Mutating a nanobody against DsrE

The target is the sulfur reduction protein DsrE from Verrucomicrobiota.

Target sequence: MEQEQVPKARKLGILISVAPTHASFHHGLQLAAAALTAKDEVYLYCLDDAVAGVEDQRVQTLRGHGLRLFACAYACQRRKIVPGENALYGGLTLLNDVMSATDRFVSFN

Starting nanobody: QVQLQESGGGLVQPGGSLRLSCIASGRTGLVYTTGWFRQVPGKERTFVSGIVLDTGWTYYVNSVKGRFTISRDRAKNTVYLQMNSLKPEDTAVYYCAARTLLRPGAYWGQGTQVTVSS

A model of the two together, with the target as the first chain:
């Protein structure tokens, strides 16, 4: 280990619960973009209205830069959003595992 | 690593039924979702049905809703697709896919042929 330790990528979890048109959605993506630039691993979990943003162009651009994308299956079901290949879909167990796997976890509501 | 093996395809008449199986092996405890996709030659693979394994929540494309049922047997690491009231347009190679936290993409099986013809 480099002496106090070998630097490893930090793992940032971000929860967004508002629609893609909401300012907080944009702010969450700005944090994700900054963290990706800083070489962090970024995990974005879309809850509630944010599940409509899985195919949002801004989100897909960040996926091209390494963003790990997750979405609430229940929220998709209620909104008649068919799951695709661009996110990992799950329930509260998946959310808990994302929170446990990350070093910091922040929400945008 | 997760490995998937599909089975249960075959030739049936319109209105008939088939049950597809997808057996998972390897690090199966890391699988959060399993889904079925289908592909007609010359076209892109399309979503059919999926299940979120820890909650049991299921999803279907509209064209199969009410006719197909996805289910799971946790003890056997197996997901099933019960296909009833089959139509010629259901003819395709059916693929099983599994998603984990280990990688962004899905693990895929080799596919099983379903043919609906009189």
């Amino acid at each position: 280990m480099e002496q106090e330790q070998v630097p490893k990528a930090r793992k940032l979890g971000i929860l967004i619960s508002v629609a893609p048109t909401h300012a907080s959605f944009h702010h969450g993506l700005q944090l994700a973009a900054a963290a990706l630039t800083a070489k962090d691993e970024v995990y974005l979990y879309c809850l509630d209205d944010a599940v409509a943003g899985v195919e949002d162009q801004r989100v897909q651009t960040l996926r091209g830069h390494g963003l790990r994308l997750f979405a609430c299956a229940y929220a998709c079901q209620r909104r008649k959003i068919v799951p695709g290949e661009n996110a990992l879909y799950g329930g509260l167990t998946l959310l808990n595992d994302v929170m446990s796997a990350t070093d910091r976890f922040v929400s945008f509501n | 690593q997760v490995q998937l093996q599909e089975s249960g395809g075959g030739l049936v008449q319109p209105g008939g039924s088939l049950r597809l199986s997808c057996i998972a092996s390897g690090r199966t405890g890391l699988v959060y979702t399993t889904g079925w996709f289908r592909q007609v030659p010359g076209k892109e693979r399309t979503f059919v049905s999926g299940i979120v394994l820890d909650t049991g929540w299921t999803y279907y494309v509209n064209s199969v809703k009410g006719r197909f049922t996805i289910s799971r047997d946790r003890a056997k690491n197996t997901v099933y697709l019960q296909m009833n009231s089959l139509k010629p347009e259901d003819t395709a190679v059916y693929y099983c896919a599994a998603r984990t936290l280990l990688r962004p993409g899905a693990y895929w099986g080799q596919g099983t042929q379903v043919t609906v013809s009189s």

All structures and binding changes here come from a computational model of the interface, and none is measured.

1. Does Y59E, in the binder's CDR2, help or harm binding? It is predicted to harm it badly. Y59 rests against P83 in a target loop, whereas the glutamate candidate cannot be placed on the target with confidence. A charge may be unwelcome beside the nonpolar proline ring, but there are no reliable new contacts to check this against. The starting design remains the current lead.

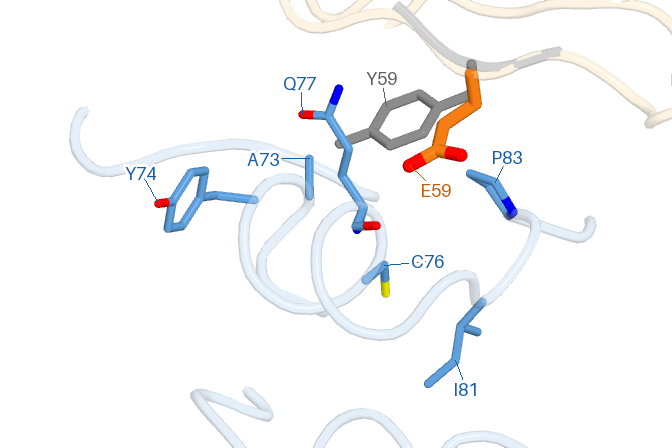
Y59E laid onto the earlier design's pose, with the old side chain gray, the new one orange and target residues, including A73, Q77 and P83, blue. The close-ups each come from a single predicted structure, whose polar contacts are dashed; the text counts only contacts that most of the models share.

2. Is Y59N, at the same binder position, a gain, a loss or a wash? It is a predicted gain. Asparagine is small and neutral, and it lies against target P83 as tyrosine does. That contact evidently needs no aromatic ring, though keeping it does not explain the improvement. Y59N enters the current lead.

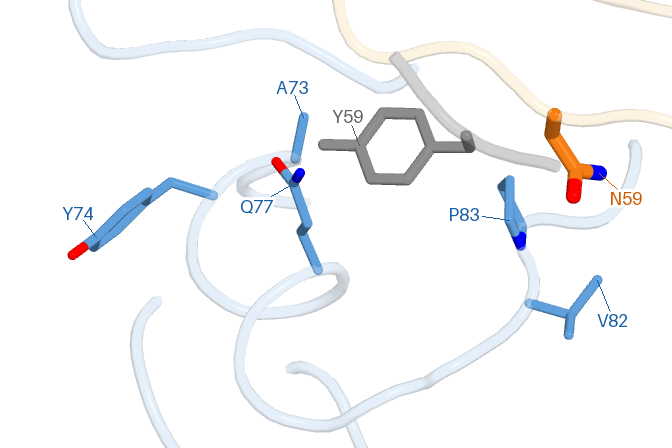
Y59N beside target A73, Y74, Q77, V82 and P83.

3. Should we worry that N59Y, together with R99K in CDR3, might wreck binding? There is some cause, as binding is predicted to worsen. Y59 still meets target P83, and K99, like arginine, hydrogen bonds to the backbone of target E85 and A87 and touches L88. Elsewhere, binder L101 loses target Y43. Such similar contacts do not reveal which mutation is responsible, and neither is kept.

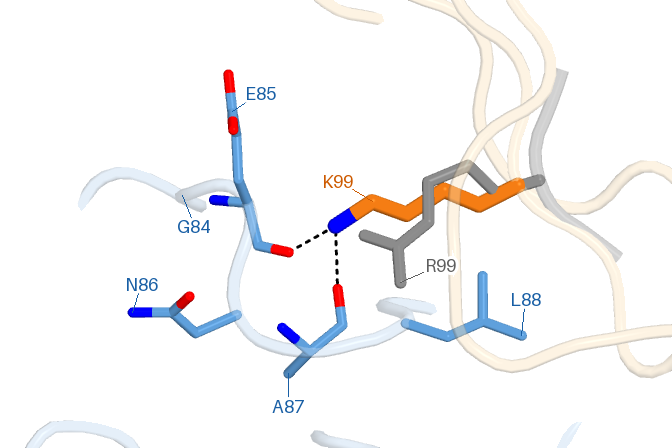
R99K beside the target stretch from G84 to L88.

4. Do T33Q in CDR1 and W57I in CDR2 make the binder less effective? No, the model makes it more effective. T33 touches target L88, while the longer glutamine also reaches Y89 and hydrogen bonds to its backbone. I57 keeps tryptophan's contacts with target A73 and Q77, trading C76 and P83 for Y74. The added backbone bond is a plausible benefit, but the credit belongs to the pair, and both join the current lead.

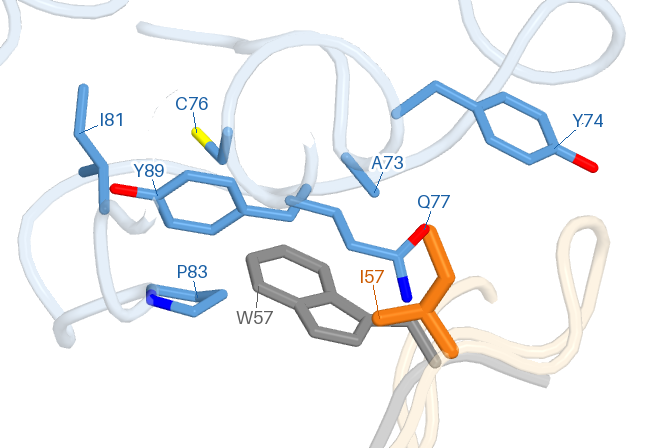
W57I among target residues including A73, Y74, C76, Q77 and P83.

5. Put plainly, does L102Y in CDR3 help or harm? It harms predicted binding. L102 only grazes target R68, and Y102 forms a backbone hydrogen bond with it. However, binder L101 loses its own bond to that arginine, binder P104 slips off it, and binder Y32 leaves target T93. The new bond seems to cost more than it brings, so L102 stays.

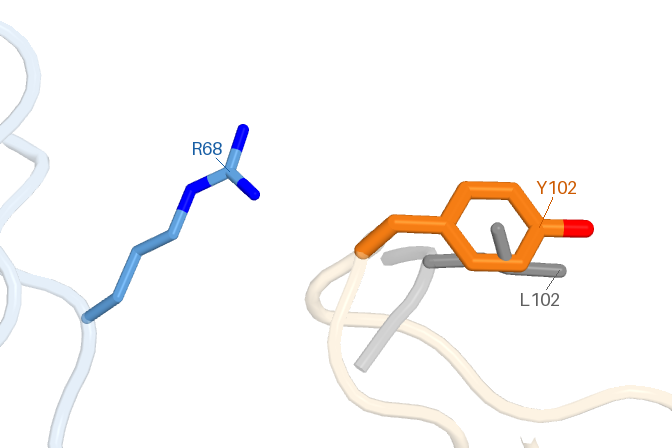
L102Y next to target R68.

6. Are Y32K in CDR1 and D54Q in CDR2 a gain, a loss or a wash? They are a large computed loss. Y32 lies against target L88, T93, L94 and D97, hydrogen bonding to D97. Lysine makes a salt bridge there but gives up T93. D54 hydrogen bonds to the backbone of target G91, T93 and L94, while glutamine loses the L94 bond and the contact with G90. A salt bridge apparently cannot repay the lost fit, and both mutations are dropped.

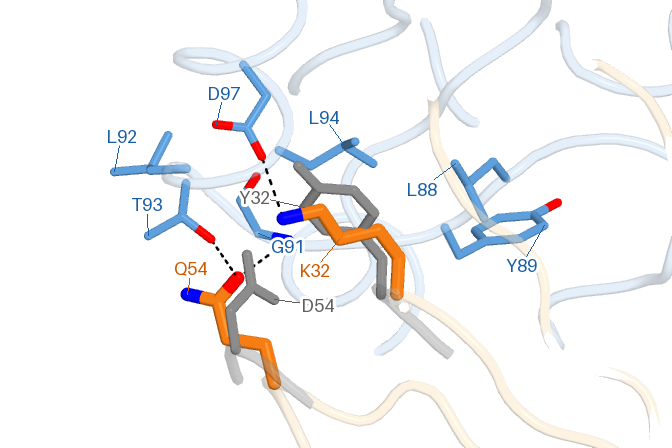
Y32K and D54Q with target residues including L88, G91, T93, L94 and D97.

7. Is there reason to fear R99N and L102P, both in CDR3? Yes, binding is expected to be far worse. In the current lead, R99 bonds to the backbone of target E85 and A87, and L102 brushes target R68. The candidate has no dependable bound arrangement. Asparagine may be too short, or proline may distort the binder's loop, but these are guesses. The current lead stands.

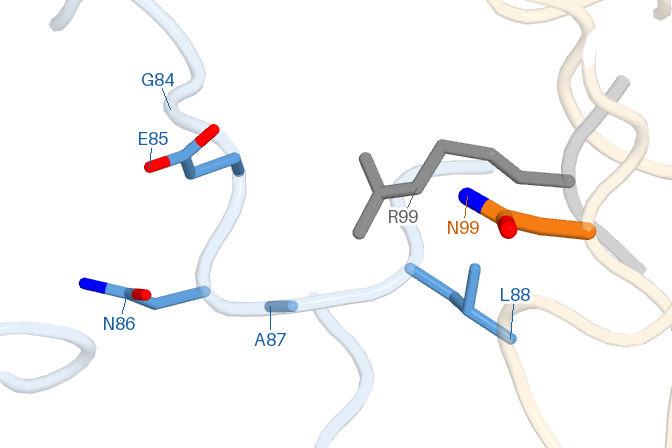
R99N near target G84, E85, N86, A87 and L88.

8. Does N59Y, paired with T100S in CDR3, render the binder less effective? No, it is predicted to be more effective. In the current lead N59 hardly reaches target P83, whereas tyrosine covers both V82 and P83. Serine, like threonine, only skims target R68 and L88. Broader nonpolar contact may help, although asparagine beats tyrosine in candidate 2, so either the changed surroundings or T100S probably matters. Both mutations are carried forward.

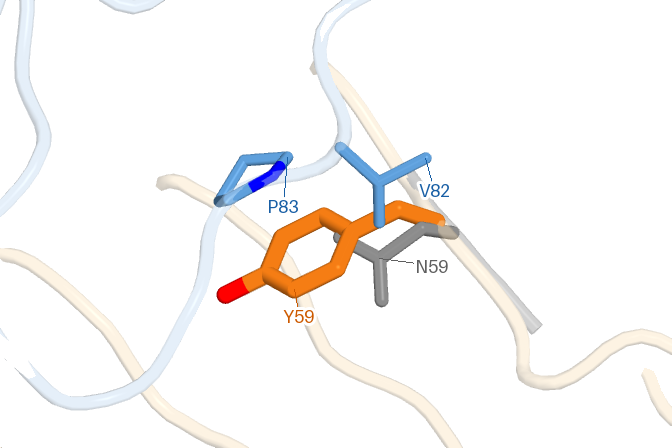
N59Y beside target V82 and P83.

9. Do Y59I and the CDR3 mutation R103E help or harm? Neither, really, since predicted binding is about the same. Isoleucine keeps target P83 but lets go of V82, and binder R99 no longer leans on target E85. Binder position 103 stays at the fringe of target R68 with either charge, which may be why the reversal brings no evident reward. Neither mutation is adopted.

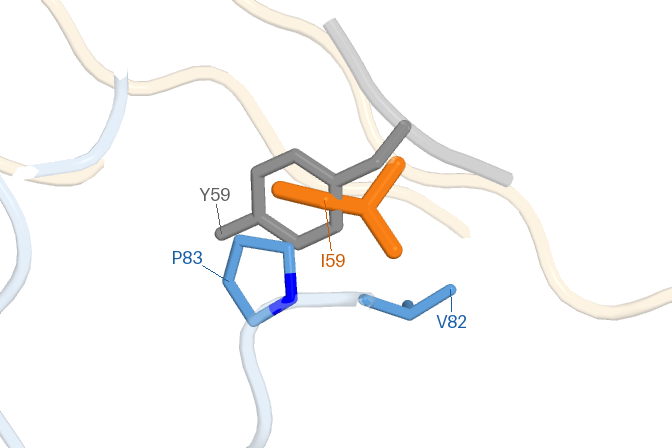
Y59I beside target V82 and P83.

10. As a quick check, is L101N in CDR3 a gain, a loss or a wash? The model calls it a wash. L101 contacts target Y43, F70 and D97 and makes a backbone hydrogen bond to R68, while asparagine merely brushes target L88. The binder's neighboring L102, however, moves onto target Y43, F70 and V98. One leucine seems to stand in for the other on this hydrophobic patch. The current lead is unchanged.

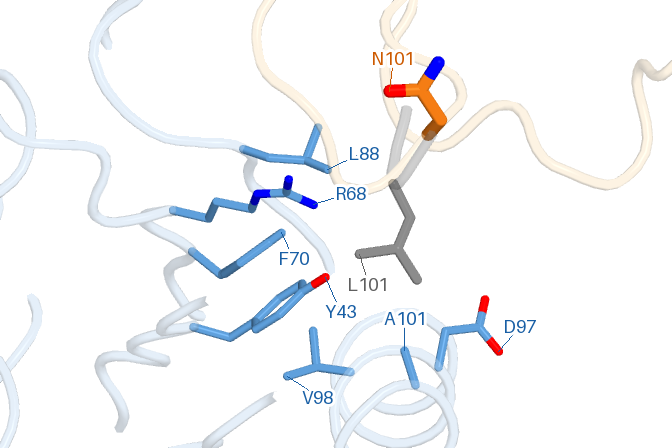
L101N with target residues including Y43, R68, F70, L88 and V98.

11. Should R99Q with L101F make us worry about binding? No, the pair is predicted to enhance it. Q99 keeps the bond to the backbone of target A87 but loses E85. F101 retains leucine's contacts and adds target L94, V98 and A101, suggesting that the larger ring fills the hydrophobic patch more completely. Binder Y32 also gains a bond to the backbone of target T93, while no longer pressing on D97. Both mutations enter the current lead.

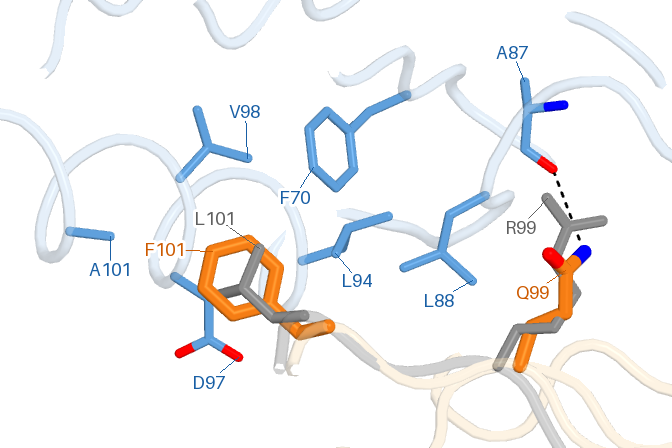
L101F and R99Q with target residues including F70, A87, L94, V98 and A101.

12. Do V52F in CDR2 and P104W in CDR3 leave the binder less effective? Yes, far less effective in the model. V52 sits against target A73, Y89 and G90, and P104 against target R68. With both enlarged, no trustworthy placement emerges. Crowding is a reasonable inference, since a valine touching alanine and glycine is already near the target's backbone, but either mutation could be at fault. Both are discarded.

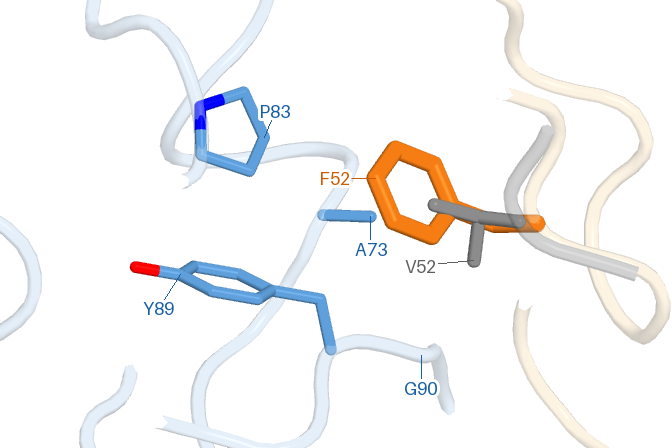
V52F near target A73, P83, Y89 and G90.

13. Do D54N and Y59G, both in CDR2, help or harm? They greatly harm predicted binding. D54 hydrogen bonds to the backbone of target G91 and L94, at the start of a helix, where a negative charge is generally favorable. Neutral asparagine loses those bonds and scarcely meets T93. Glycine largely vacates target V82 and P83. New bonds from binder Q33 to the backbone of target P83 and G84 do not rescue the pair, and the current lead stays.

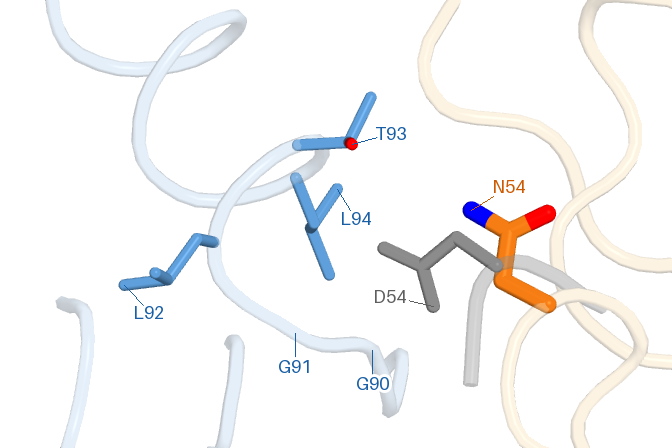
D54N beside the target stretch from G90 to L94.

14. Do Y59F and S100D add up to a gain, a loss or a wash? They give a large predicted loss. F59 keeps target P83 but shifts from V82 toward A73, C76 and Q77, while D100 only grazes target L88. Binder F101 loses its backbone bond to target R68, and binder Y32 its bond to target T93. The missing hydroxyl or the new charge may shift the binder enough to outweigh the added contacts. Neither is kept.

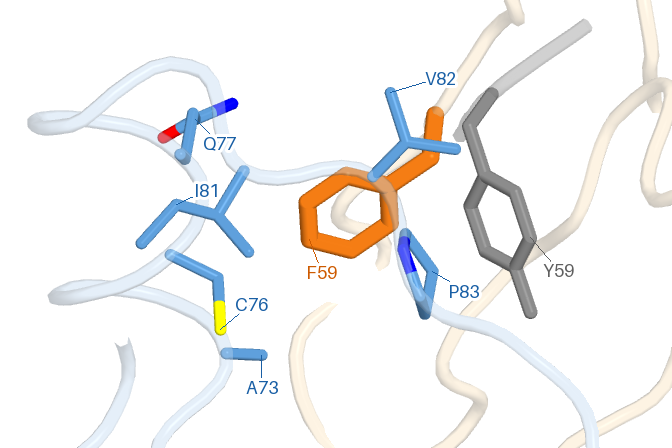
Y59F among target A73, C76, Q77, I81, V82 and P83.

15. Need we worry about F101L on its own? Yes, binding is predicted to worsen sharply. Leucine still reaches target Y43, F70 and D97 and keeps the backbone bond to R68, but it loses L94, V98 and A101. Binder Y32 also loses its bond to target T93. Because Q99 stays in place, this isolates the value of the ring and points to L101F as the source of the gain in candidate 11. F101 is retained.

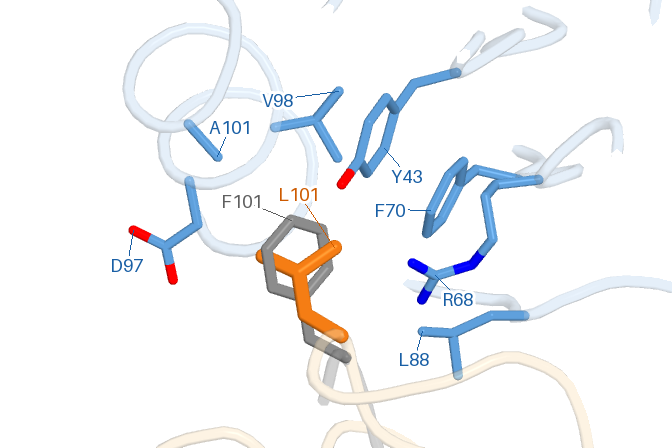
F101L with target residues including Y43, F70, D97, V98 and A101.

16. Do F101M and R103L render the binder less effective? Yes, its computed binding is much poorer. Methionine touches target F70, L94, D97 and V98 but misses Y43, A101 and the backbone bond to R68. L103 loses arginine's faint contact with target R68. A flexible chain may be a poor substitute for a flat ring, although R103L could share the blame. The current lead holds.

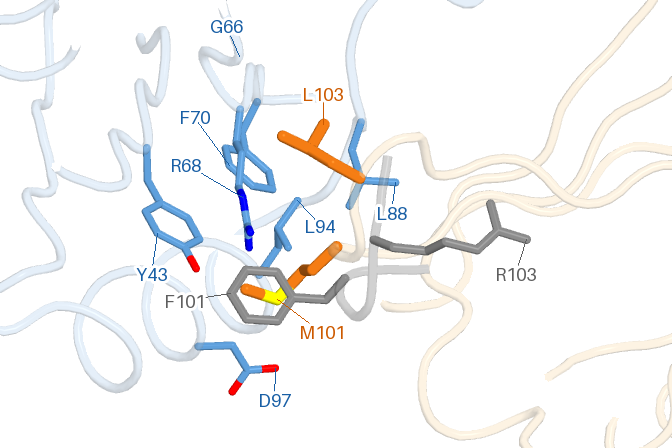
F101M and R103L with target residues including Y43, R68, F70 and L94.

17. Does T55S in CDR2, combined with F101L, help or harm? The combination does severe harm in the model. Serine lacks threonine's methyl group and no longer rests on target Y74, while leucine loses target Y43, V98 and A101. A salt bridge appears between binder framework residue R45 and target E85 without restoring the result. Since F101L alone is already very costly, the effect of T55S is unclear. Neither is adopted.

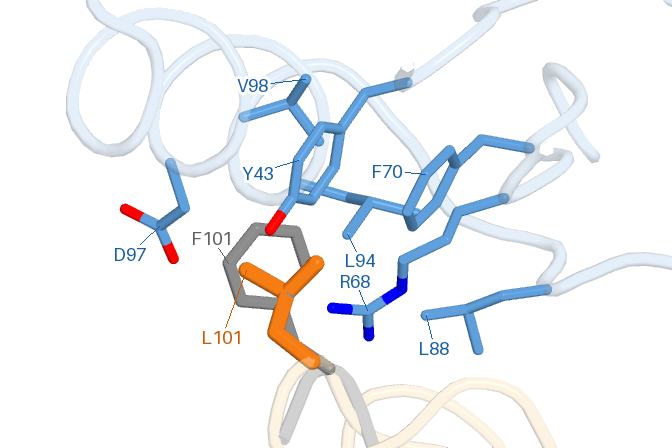
F101L with target residues including Y43, F70, L94, D97 and V98.

18. Are Y32V and L102D a gain, a loss or a wash? They are a heavy predicted loss. Valine keeps target L88 and L94 but lacks the reach and the hydroxyl with which tyrosine can bond to T93 and D97. D102 has no lasting target contact, where leucine brushes R68. The lost bonds are a likely cause, though the new charge in CDR3 may contribute. Both mutations are set aside.

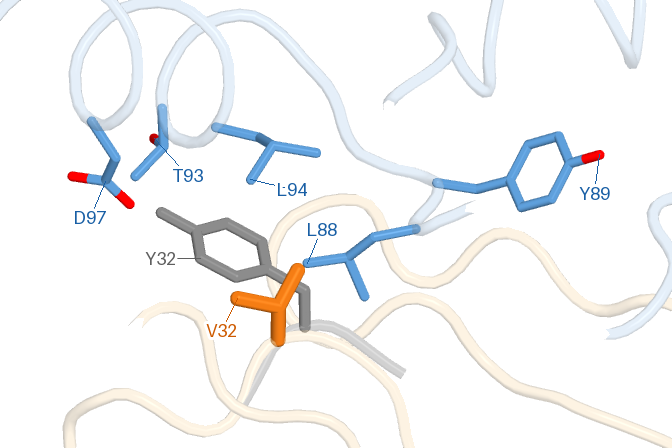
Y32V beside target L88, Y89, T93, L94 and D97.

The best design overall is candidate 11, which carries T33Q, W57I, R99Q, T100S and L101F, with position 59 back at tyrosine. Its interface is modelled with confidence, and it is predicted to bind far better than the start.

Final sequence: QVQLQESGGGLVQPGGSLRLSCIASGRTGLVYQTGWFRQVPGKERTFVSGIVLDTGITYYVNSVKGRFTISRDRAKNTVYLQMNSLKPEDTAVYYCAAQSFLRPGAYWGQGTQVTVSS

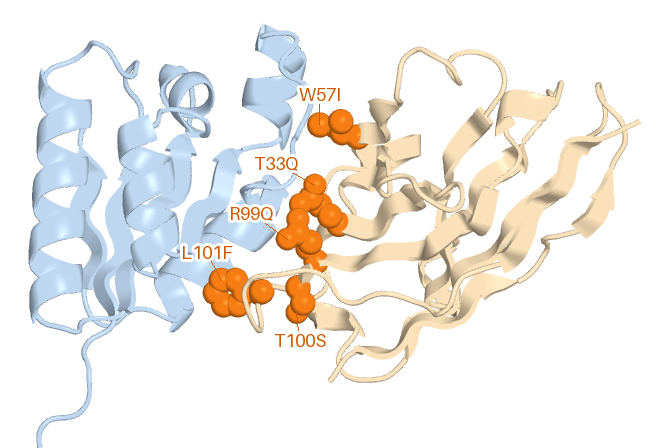
The whole final complex, with the target pale blue, the binder pale orange and the side chains that differ from the start as orange spheres.

The predictions most clearly favor phenylalanine at binder position 101, spread across target Y43, F70, L94, V98 and A101. They also favor binder Y32 bonding to target T93 and D97, and a short, acidic D54 on the binder facing the backbone of target G91 and L94, though that evidence comes from paired mutations. Binder Q33 and I57 are favored together, the first offering a hydrogen bond to the backbone of target Y89 and the second a compact nonpolar surface for target A73 and Y74. Binder position 59 appears to suit a neutral side chain that reaches target P83, and position 99 a polar one long enough to reach the backbone of target A87.

On the binder, the predictions argue against glutamate at 59, tyrosine at 102 and giving up the ring at 101. They also disfavor enlarging 52 and 104 together, and combining Y59F with S100D. A new salt bridge or extra contact tends not to improve predicted binding when the surrounding hydrogen bonds and close fit are lost in exchange.